# Fitting a minibinder to a prolyl isomerase

How does a small helical protein hold a surface that is partly greasy and partly polar? Burying nonpolar side chains pays, but stripping water from a charge or a backbone group costs energy unless the binder offers a partner in return. Our target, a peptidyl-prolyl cis-trans isomerase from Idiomarinaceae, poses both problems. Every structure and outcome here is a computed prediction, not a laboratory measurement.

Target sequence: MKTIITLLTSFIVFFSPFSQAQVQPDNPFPTVTFVTSEGNLTVELNREAAPITVANFLRYVAKAQYNNTIFHRLVPGFVIQGGGYDAEFSDKPSYETIVNESGNGLLNTYGTIAMARERKPHTATRQFYFNLNDNTSLNPDDGDWGYAVFGRVTEGLDVLEKLAALESMPFDEKTGWRDVPANPPVLKRIEIVPQ

Starting binder, 92 residues: MLDFSDLTGRDAVLLAYIIAYPPEISYKEQKEMMEAISQVDRDSLLDLSDPKDAKILEVFMKIIAKHGGGGSTEEQLEKALKELEELKEFVQ

Here is the predicted structure of the unmutated complex.
Amino acid sequence: MKTIITLLTSFIVFFSPFSQAQVQPDNPFPTVTFVTSEGNLTVELNREAAPITVANFLRYVAKAQYNNTIFHRLVPGFVIQGGGYDAEFSDKPSYETIVNESGNGLLNTYGTIAMARERKPHTATRQFYFNLNDNTSLNPDDGDWGYAVFGRVTEGLDVLEKLAALESMPFDEKTGWRDVPANPPVLKRIEIVPQ
Amino acid sequence: MLDFSDLTGRDAVLLAYIIAYPPEISYKEQKEMMEAISQVDRDSLLDLSDPKDAKILEVFMKIIAKHGGGGSTEEQLEKALKELEELKEFVQ
């Protein structure tokens, strides 16, 4: 019986290991680029101060799990928050919660990135925010865990200012949420900058 | 399996966070552990014959004992050390 050998064409699909493998575990200050609909932000992560938070953040990045999420919450003069929802405001799946590393000595100052969470201190998963001001109320003290800062914007503060200046709806009738941007910016992807 | 004398100061930071959760210790207690660790070099192995390094273990055991779940404080520390191996893999 004849076996038909098909000519192999060039349509071989490869998984690229590039974005999944490059978390740079020996780099205390890995750098990522936030590619947004308003432009790019370069963010230096502080693995030295926030090793658990940075590892958690990078596992979302390496698996493209922030791709095409939105900045769904903008509180003018305070924070812009994202990473939890797509453009239809549907939840993105999360890994387990992580411990709150807010005792790491990093403060919620202008241009820093920190983990959003529920009321209990050890409930952060995937959502993050940028500080649009020096937000001392978000820092820990003896009675409050605060919010864990894990990096800072090193390039693209002009893009952060563009994001900060967007129109935010105090009450969004479509979602029933507060402080939703009228046209939510899209986080297209986060790229790990090669060493 | 790691034992306390095999830890660096950096490992002790991770262990402090394992101890902090799930019993959900206070921020003041977390800060106490972190202050004890701040007295030693992050990249050097802990040496229990050094009083500063022994102080770290003393503080950790005190907090474990206060928030005790099950078993002795020593058994709870051993469980935390096993979890540390997995956490070190995760944070790499």

The site includes a target helix carrying P51, I52, A55, N56 and R59, met by the binder's helices 1 and 4. Beside it lie target loops carrying E48, T97 to N104, H122 and P140 to W145, met mainly by helices 1 and 2. Each mutation is made in the binder, on the best design so far, which at first is the starting one.

## The target helix and nearby E48

Q: Where does L14V, in helix 1, stand against the starting design?

A: Far behind in predicted binding. Binder L14 packs against target P51 and I52, whereas the valine variant finds no reliable pose. Valine is shorter and less suited to a helix, so it plausibly fills this spot poorly.

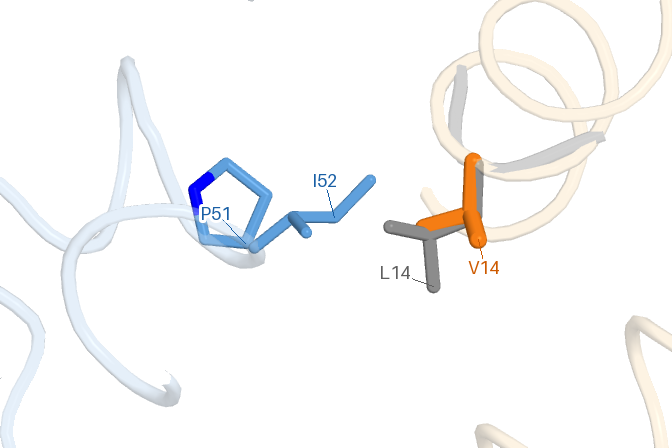
L14V overlaid on the earlier pose near target P51 and I52, with the old side chain gray, the new one orange and target residues blue. In every panel, a dashed line is a polar contact in that particular model; the description keeps to bonds found in a majority of the models.

Q: What happens to binding with R42K, in a loop, together with V91Q, in helix 4?

A: It is predicted to get much weaker. Binder R42 hydrogen-bonds to the backbone of target E48, and V91 rests on P51 and I52. The variant cannot be placed with confidence. A polar amide seems ill suited to that nonpolar patch, but we cannot separate the two mutations.

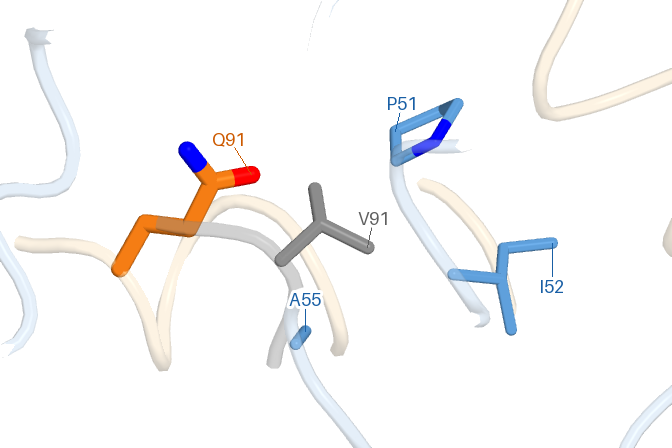
V91Q overlaid on the earlier pose, with target P51, I52 and A55.

Q: If we introduce R42L alone, should we expect improvement?

A: No, expect a steep decline. Leucine's side chain cannot donate a hydrogen bond to the backbone of target E48, and no dependable pose emerges. Without one, we cannot tell whether that bond is the cause.

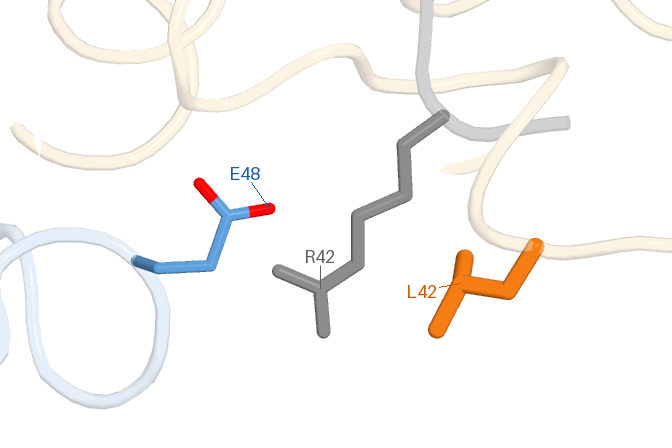
R42L overlaid on the earlier pose, with target E48.

Q: Does the helix 4 pair F90L and V91T bind more or less avidly?

A: Much less avidly, by prediction. Binder F90 lies across target A55, N56 and R59, and V91 covers P51 and I52. The variant, which has no convincing pose, gives up a broad ring and swaps a methyl for a hydroxyl. Either could spoil the packing.

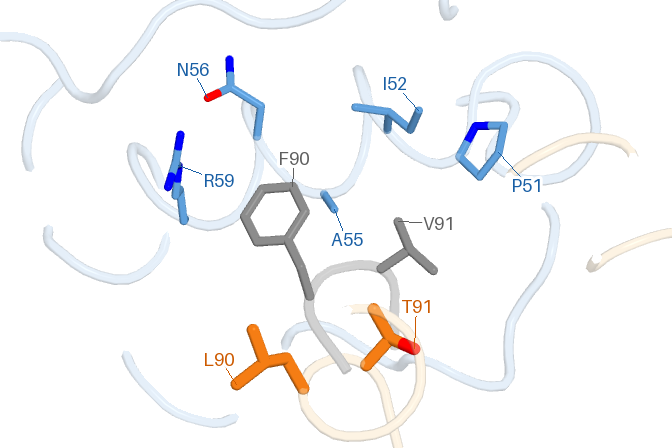
F90L and V91T overlaid on the earlier pose, with target P51, I52, A55, N56 and R59.

Q: Where does F90V stand on its own?

A: Far behind in modelled binding, again with an uncertain pose. This time position 90 is isolated. Valine probably cannot span target A55, N56 and R59 as the flat phenyl ring does.

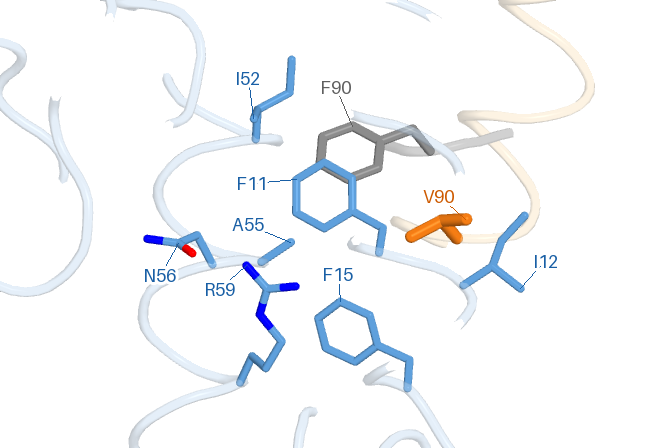
F90V, with target F11, I12, F15, I52, A55, N56 and R59.

Q: What happens if we go with R42H?

A: Predicted binding weakens. The bond to the backbone of target E48 disappears, and the shorter histidine finds no lasting partner. Binder Y21 picks up target L7, in the greasy N-terminal stretch, but this does not make up the difference.

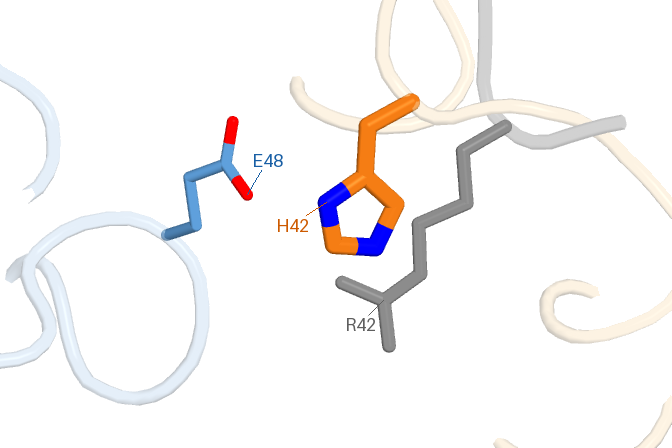
R42H, with target E48.

## The binder's loops and the helices around them

Q: Should we expect improvement from I25V, in the loop between helices 1 and 2?

A: Yes, improvement is expected, and this becomes the best design so far. Binder I25 makes a backbone hydrogen bond to target W145, whereas V25 only grazes it, and the binder shifts. Its Y17 gains packing on target P51 and a hydrogen bond to the A49 backbone, while the backbone of its Y21 bonds to H122.

The salt bridge from binder K31 to target D142 is lost, as is V91's contact with P51. The benefit seems to come from reseating the binder rather than from the valine's own contacts.

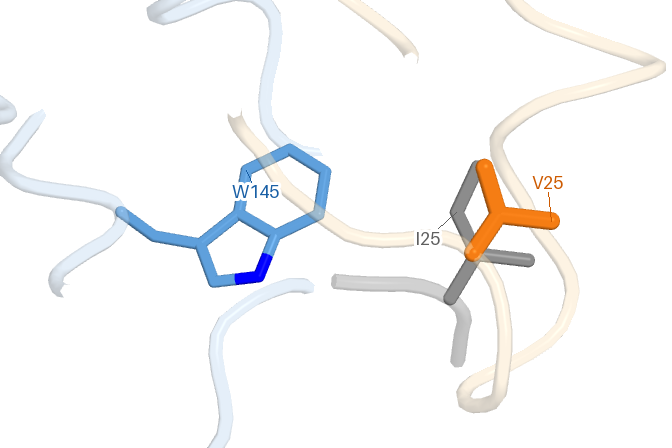
I25V, with target W145.

Q: Does F90M bind more or less avidly than our I25V design?

A: Much less avidly, in the prediction. Methionine leaves target A55, N56 and R59 for I12 and F15. Binder I18, P22 and E83 also meet the N-terminal stretch, at L8, I4 and I5 respectively. A flexible nonpolar chain apparently cannot replace the ring, and these new contacts do not compensate.

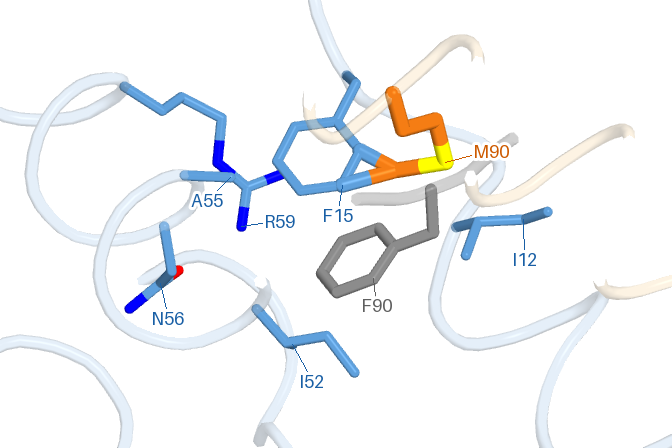
F90M, with target I12, F15, I52, A55, N56 and R59.

Q: Where does R42A stand against the best design so far?

A: Level in predicted binding, so we keep arginine. Alanine gives up the bond to the backbone of target E48, and the pose moves. The contacts that binder Y17 and Y21 gained with I25V vanish, while V91 returns to target P51.

So the arginine's bond is dispensable, at least with V25 present. The contacts do not explain why leucine and histidine fared worse in the starting design.

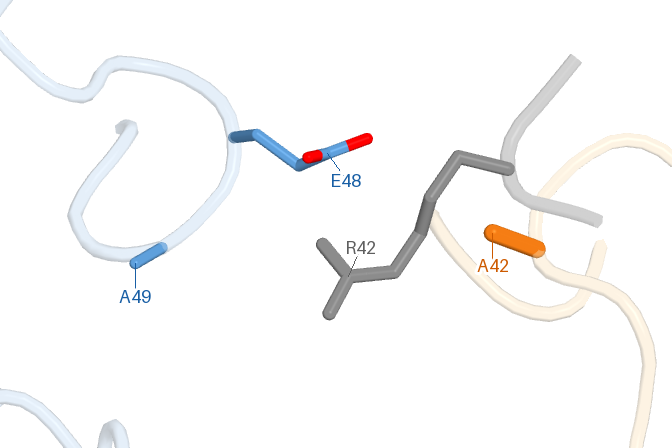
R42A, with target E48 and A49.

Q: What happens with Y21W in helix 1 plus Q30I in helix 2?

A: Predicted binding improves, and both mutations are carried forward. Binder Y21 packs on target V99 and H122, with a backbone bond to H122. Tryptophan loses that bond but extends the packing to T97 and I98. Binder Q30 by now hydrogen-bonds to the backbones of target N100 and G103 and packs on W145; isoleucine retains only the packing.

Binder V91 regains target P51, while Y17 lets go of P51 and A49. Broader nonpolar coverage may outweigh the lost hydrogen bonds, though neither mutation can claim the credit alone.

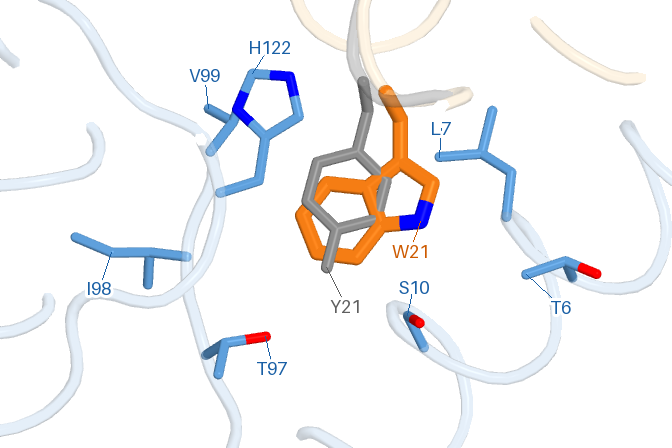
Y21W, with the old binder overlaid on the new pose and target T6, L7, S10, T97, I98, V99 and H122 drawn.

## Helix 2 and the loop around D142

Q: If we introduce Y27F and K31D, should the binder improve?

A: No, expect a decline. Both rings at binder position 27 pack on target G103, P140 and W145, although phenylalanine trades D141 for D144. Binder K31, which again bridges to D142 in the best design so far, becomes an aspartate with no stable contact. Placing a negative charge beside an acidic loop is the likelier culprit, though the pair does not prove it.

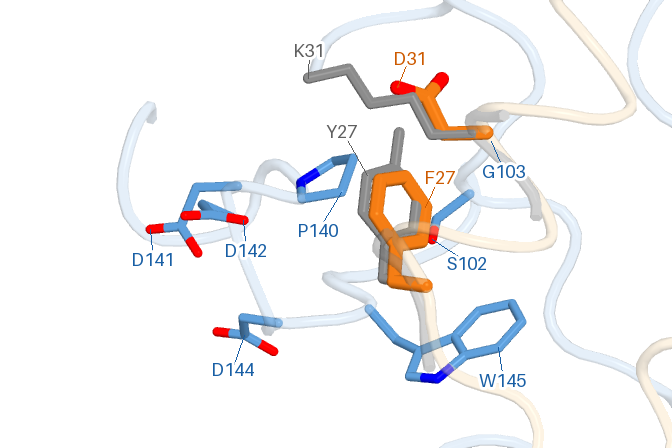
Y27F and K31D, with target S102, G103, P140, D141, D142, D144 and W145.

## Helix 4 and the rest of the binding face

Q: Does E83D with E89K, both in helix 4, bind more or less avidly?

A: More avidly, by prediction, and the pair joins the best design so far. Neither position touches the target consistently, before or after, so contacts offer no explanation. The binder becomes less negative, which might suit an acidic site, but that is conjecture.

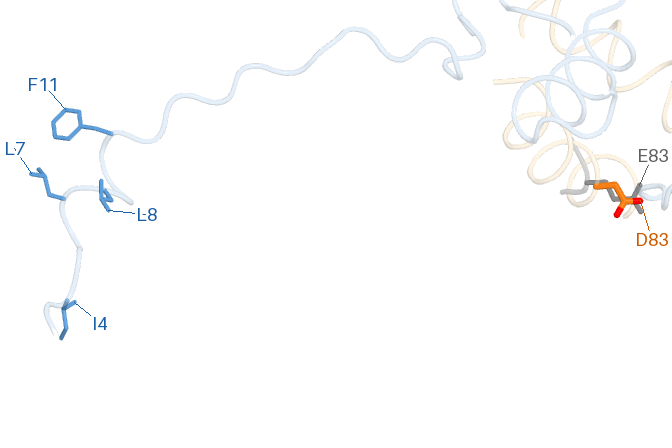
E83D, with target I4, L7, L8 and F11.

Q: Where does L14F with L87F stand?

A: Far behind in computed binding. Binder F14 still packs on target P51 and I52, but position 87, in helix 4, leaves I52 for target F11. Binder R10 loses its salt bridge to E48, and Y17 loses a hydrogen bond it now makes to the E101 backbone, although W21 gains contact with T97. Two larger rings may crowd the space around I52.

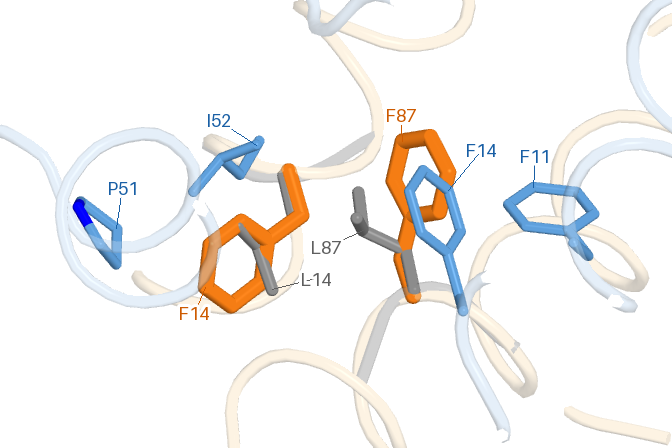
L87F and L14F, with the old binder overlaid on the new pose and target F11, F14, P51 and I52 drawn.

Q: What happens if L14F is paired with K31P instead?

A: Binding is predicted to fall sharply, and no credible pose remains. Binder L14 sits on target P51 and I52, while K31 only brushes D142 at this stage. Proline could disrupt helix 2, so the blame is ambiguous. Still, both variants containing L14F fare badly, as does L14V, suggesting a space sized for leucine.

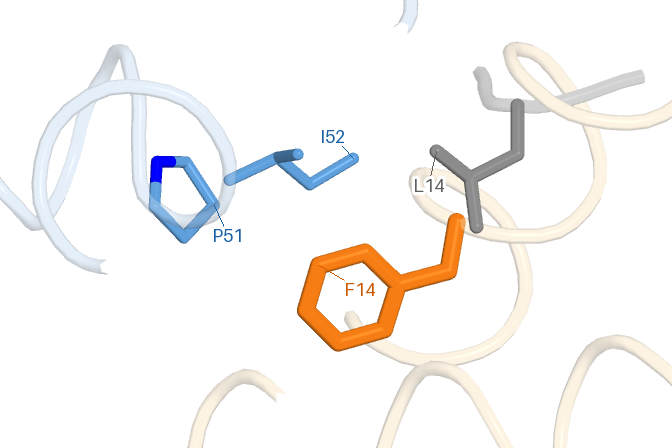
L14F, with target P51 and I52.

Q: Should we expect improvement from K31R with V91I?

A: No, expect no meaningful change, and neither is kept. Arginine turns the glancing contact with target D142 into a salt bridge, and isoleucine adds A55 to the packing on P51 and I52. Why no gain? Perhaps an exposed salt bridge barely repays the water it displaces, and one extra carbon buries little.

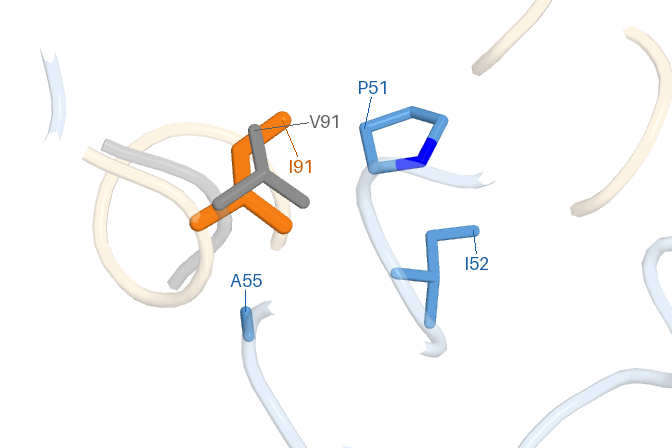
V91I, with the old binder overlaid on the new pose and target P51, I52 and A55 drawn.

Q: Does L87V bind more or less avidly than the best design so far?

A: About equally avidly in the model, so leucine stays. Valine still reaches target I52, although binder Y17 loses its own contact there. Position 87 appears to tolerate a smaller aliphatic side chain, unlike position 14.

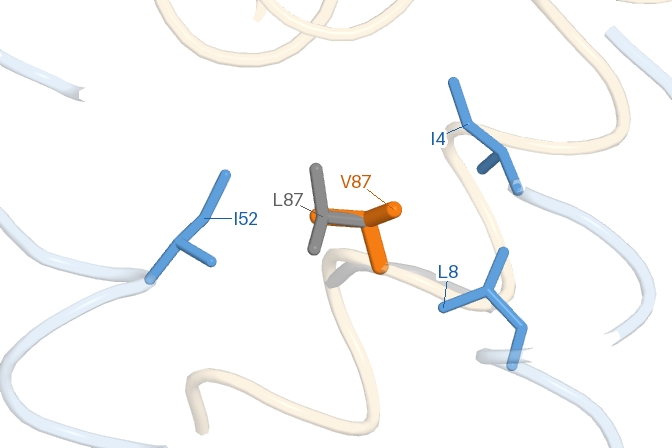
L87V, with the old binder overlaid on the new pose and target I4, L8 and I52 drawn.

## The tyrosines facing the target loops

Q: Where does Y17F, in helix 1, stand?

A: Far behind in predicted binding. Binder Y17 packs on target I52, V99 and E101 and hydrogen-bonds to the E101 backbone. Phenylalanine keeps the packing on V99 and E101 but loses I52 and the bond. The pose shifts, and binder A20 comes off target W145. Since only a hydroxyl is removed, that group probably anchors the ring between the target's helix and loops.

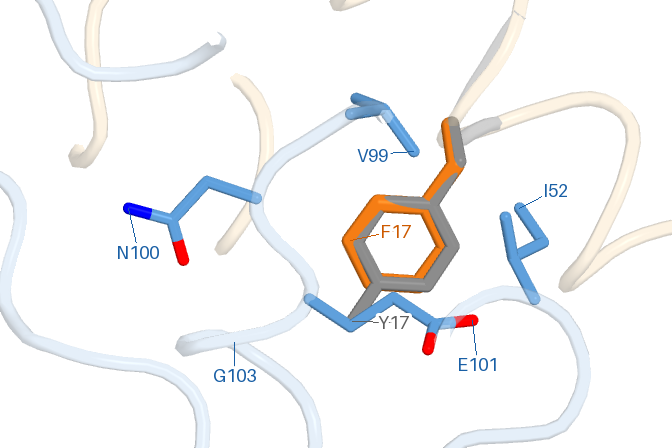
Y17F, with the old binder overlaid on the new pose and target I52, V99, N100, E101 and G103 drawn.

Q: What happens with Y27F in helix 2 plus T73A in helix 4?

A: Predicted binding is roughly unchanged, and neither is adopted. Binder F27 keeps the tyrosine's packing on target G103, P140, D141 and W145 and adds S102. Position 73 has no persistent target contact in either form. This hydroxyl seems expendable, which strengthens the case against K31D in the earlier pair.

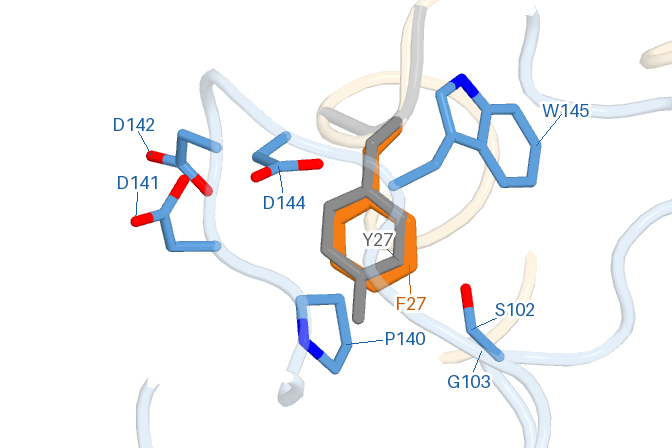
Y27F, with the old binder overlaid on the new pose and target S102, G103, P140, D141, D142, D144 and W145 drawn.

## What this target wants

The best design overall carries Y21W, I25V, Q30I, E83D and E89K. It is predicted to bind far better than the start, with a confidently modelled interface.

Final sequence: MLDFSDLTGRDAVLLAYIIAWPPEVSYKEIKEMMEAISQVDRDSLLDLSDPKDAKILEVFMKIIAKHGGGGSTEEQLEKALKDLEELKKFVQ

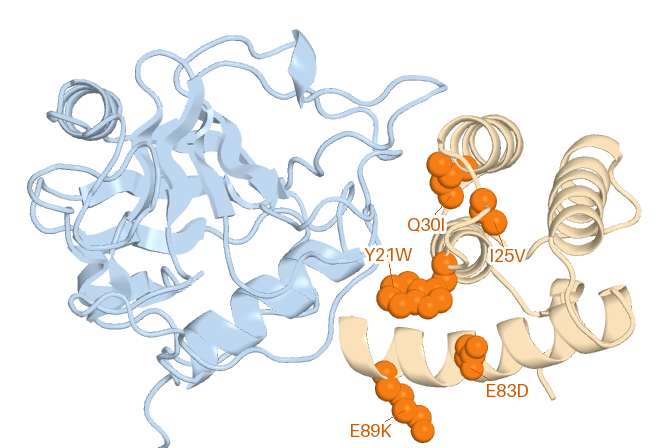
The final complex, with the target pale blue, the binder pale orange and side chains that differ from the start shown as orange spheres.

On the target helix, the predictions favor closely fitted nonpolar side chains. Binder L14, L87 and V91 surround target I52, with L14 and V91 also covering P51, and F90 lays its ring across A55, N56 and R59. Valine is tolerated at 87 and isoleucine at 91. Nearby, binder R10 pairs with target E48.

On the target loops, they favor aromatic rings and bonds to the main chain. Binder Y17 packs on V99 and bonds to the E101 backbone, while W21 covers I98, V99 and H122, and the backbone of A20 bonds to H122. Target W145 is met by binder A20, I30 and a ring at 27, either tyrosine or phenylalanine. Binder K28 rests against D142. Valine at 25 appears to help indirectly, as does the D83 and K89 pair.

The predictions argue most clearly against removing the Y17 hydroxyl, replacing the F90 ring or shortening L14. Less certainly, because these mutations came in pairs, they disfavor rings at 14 and 87, polar side chains at 91, and aspartate or proline at 31. Position 42 gives mixed results, and nothing tried there beats arginine.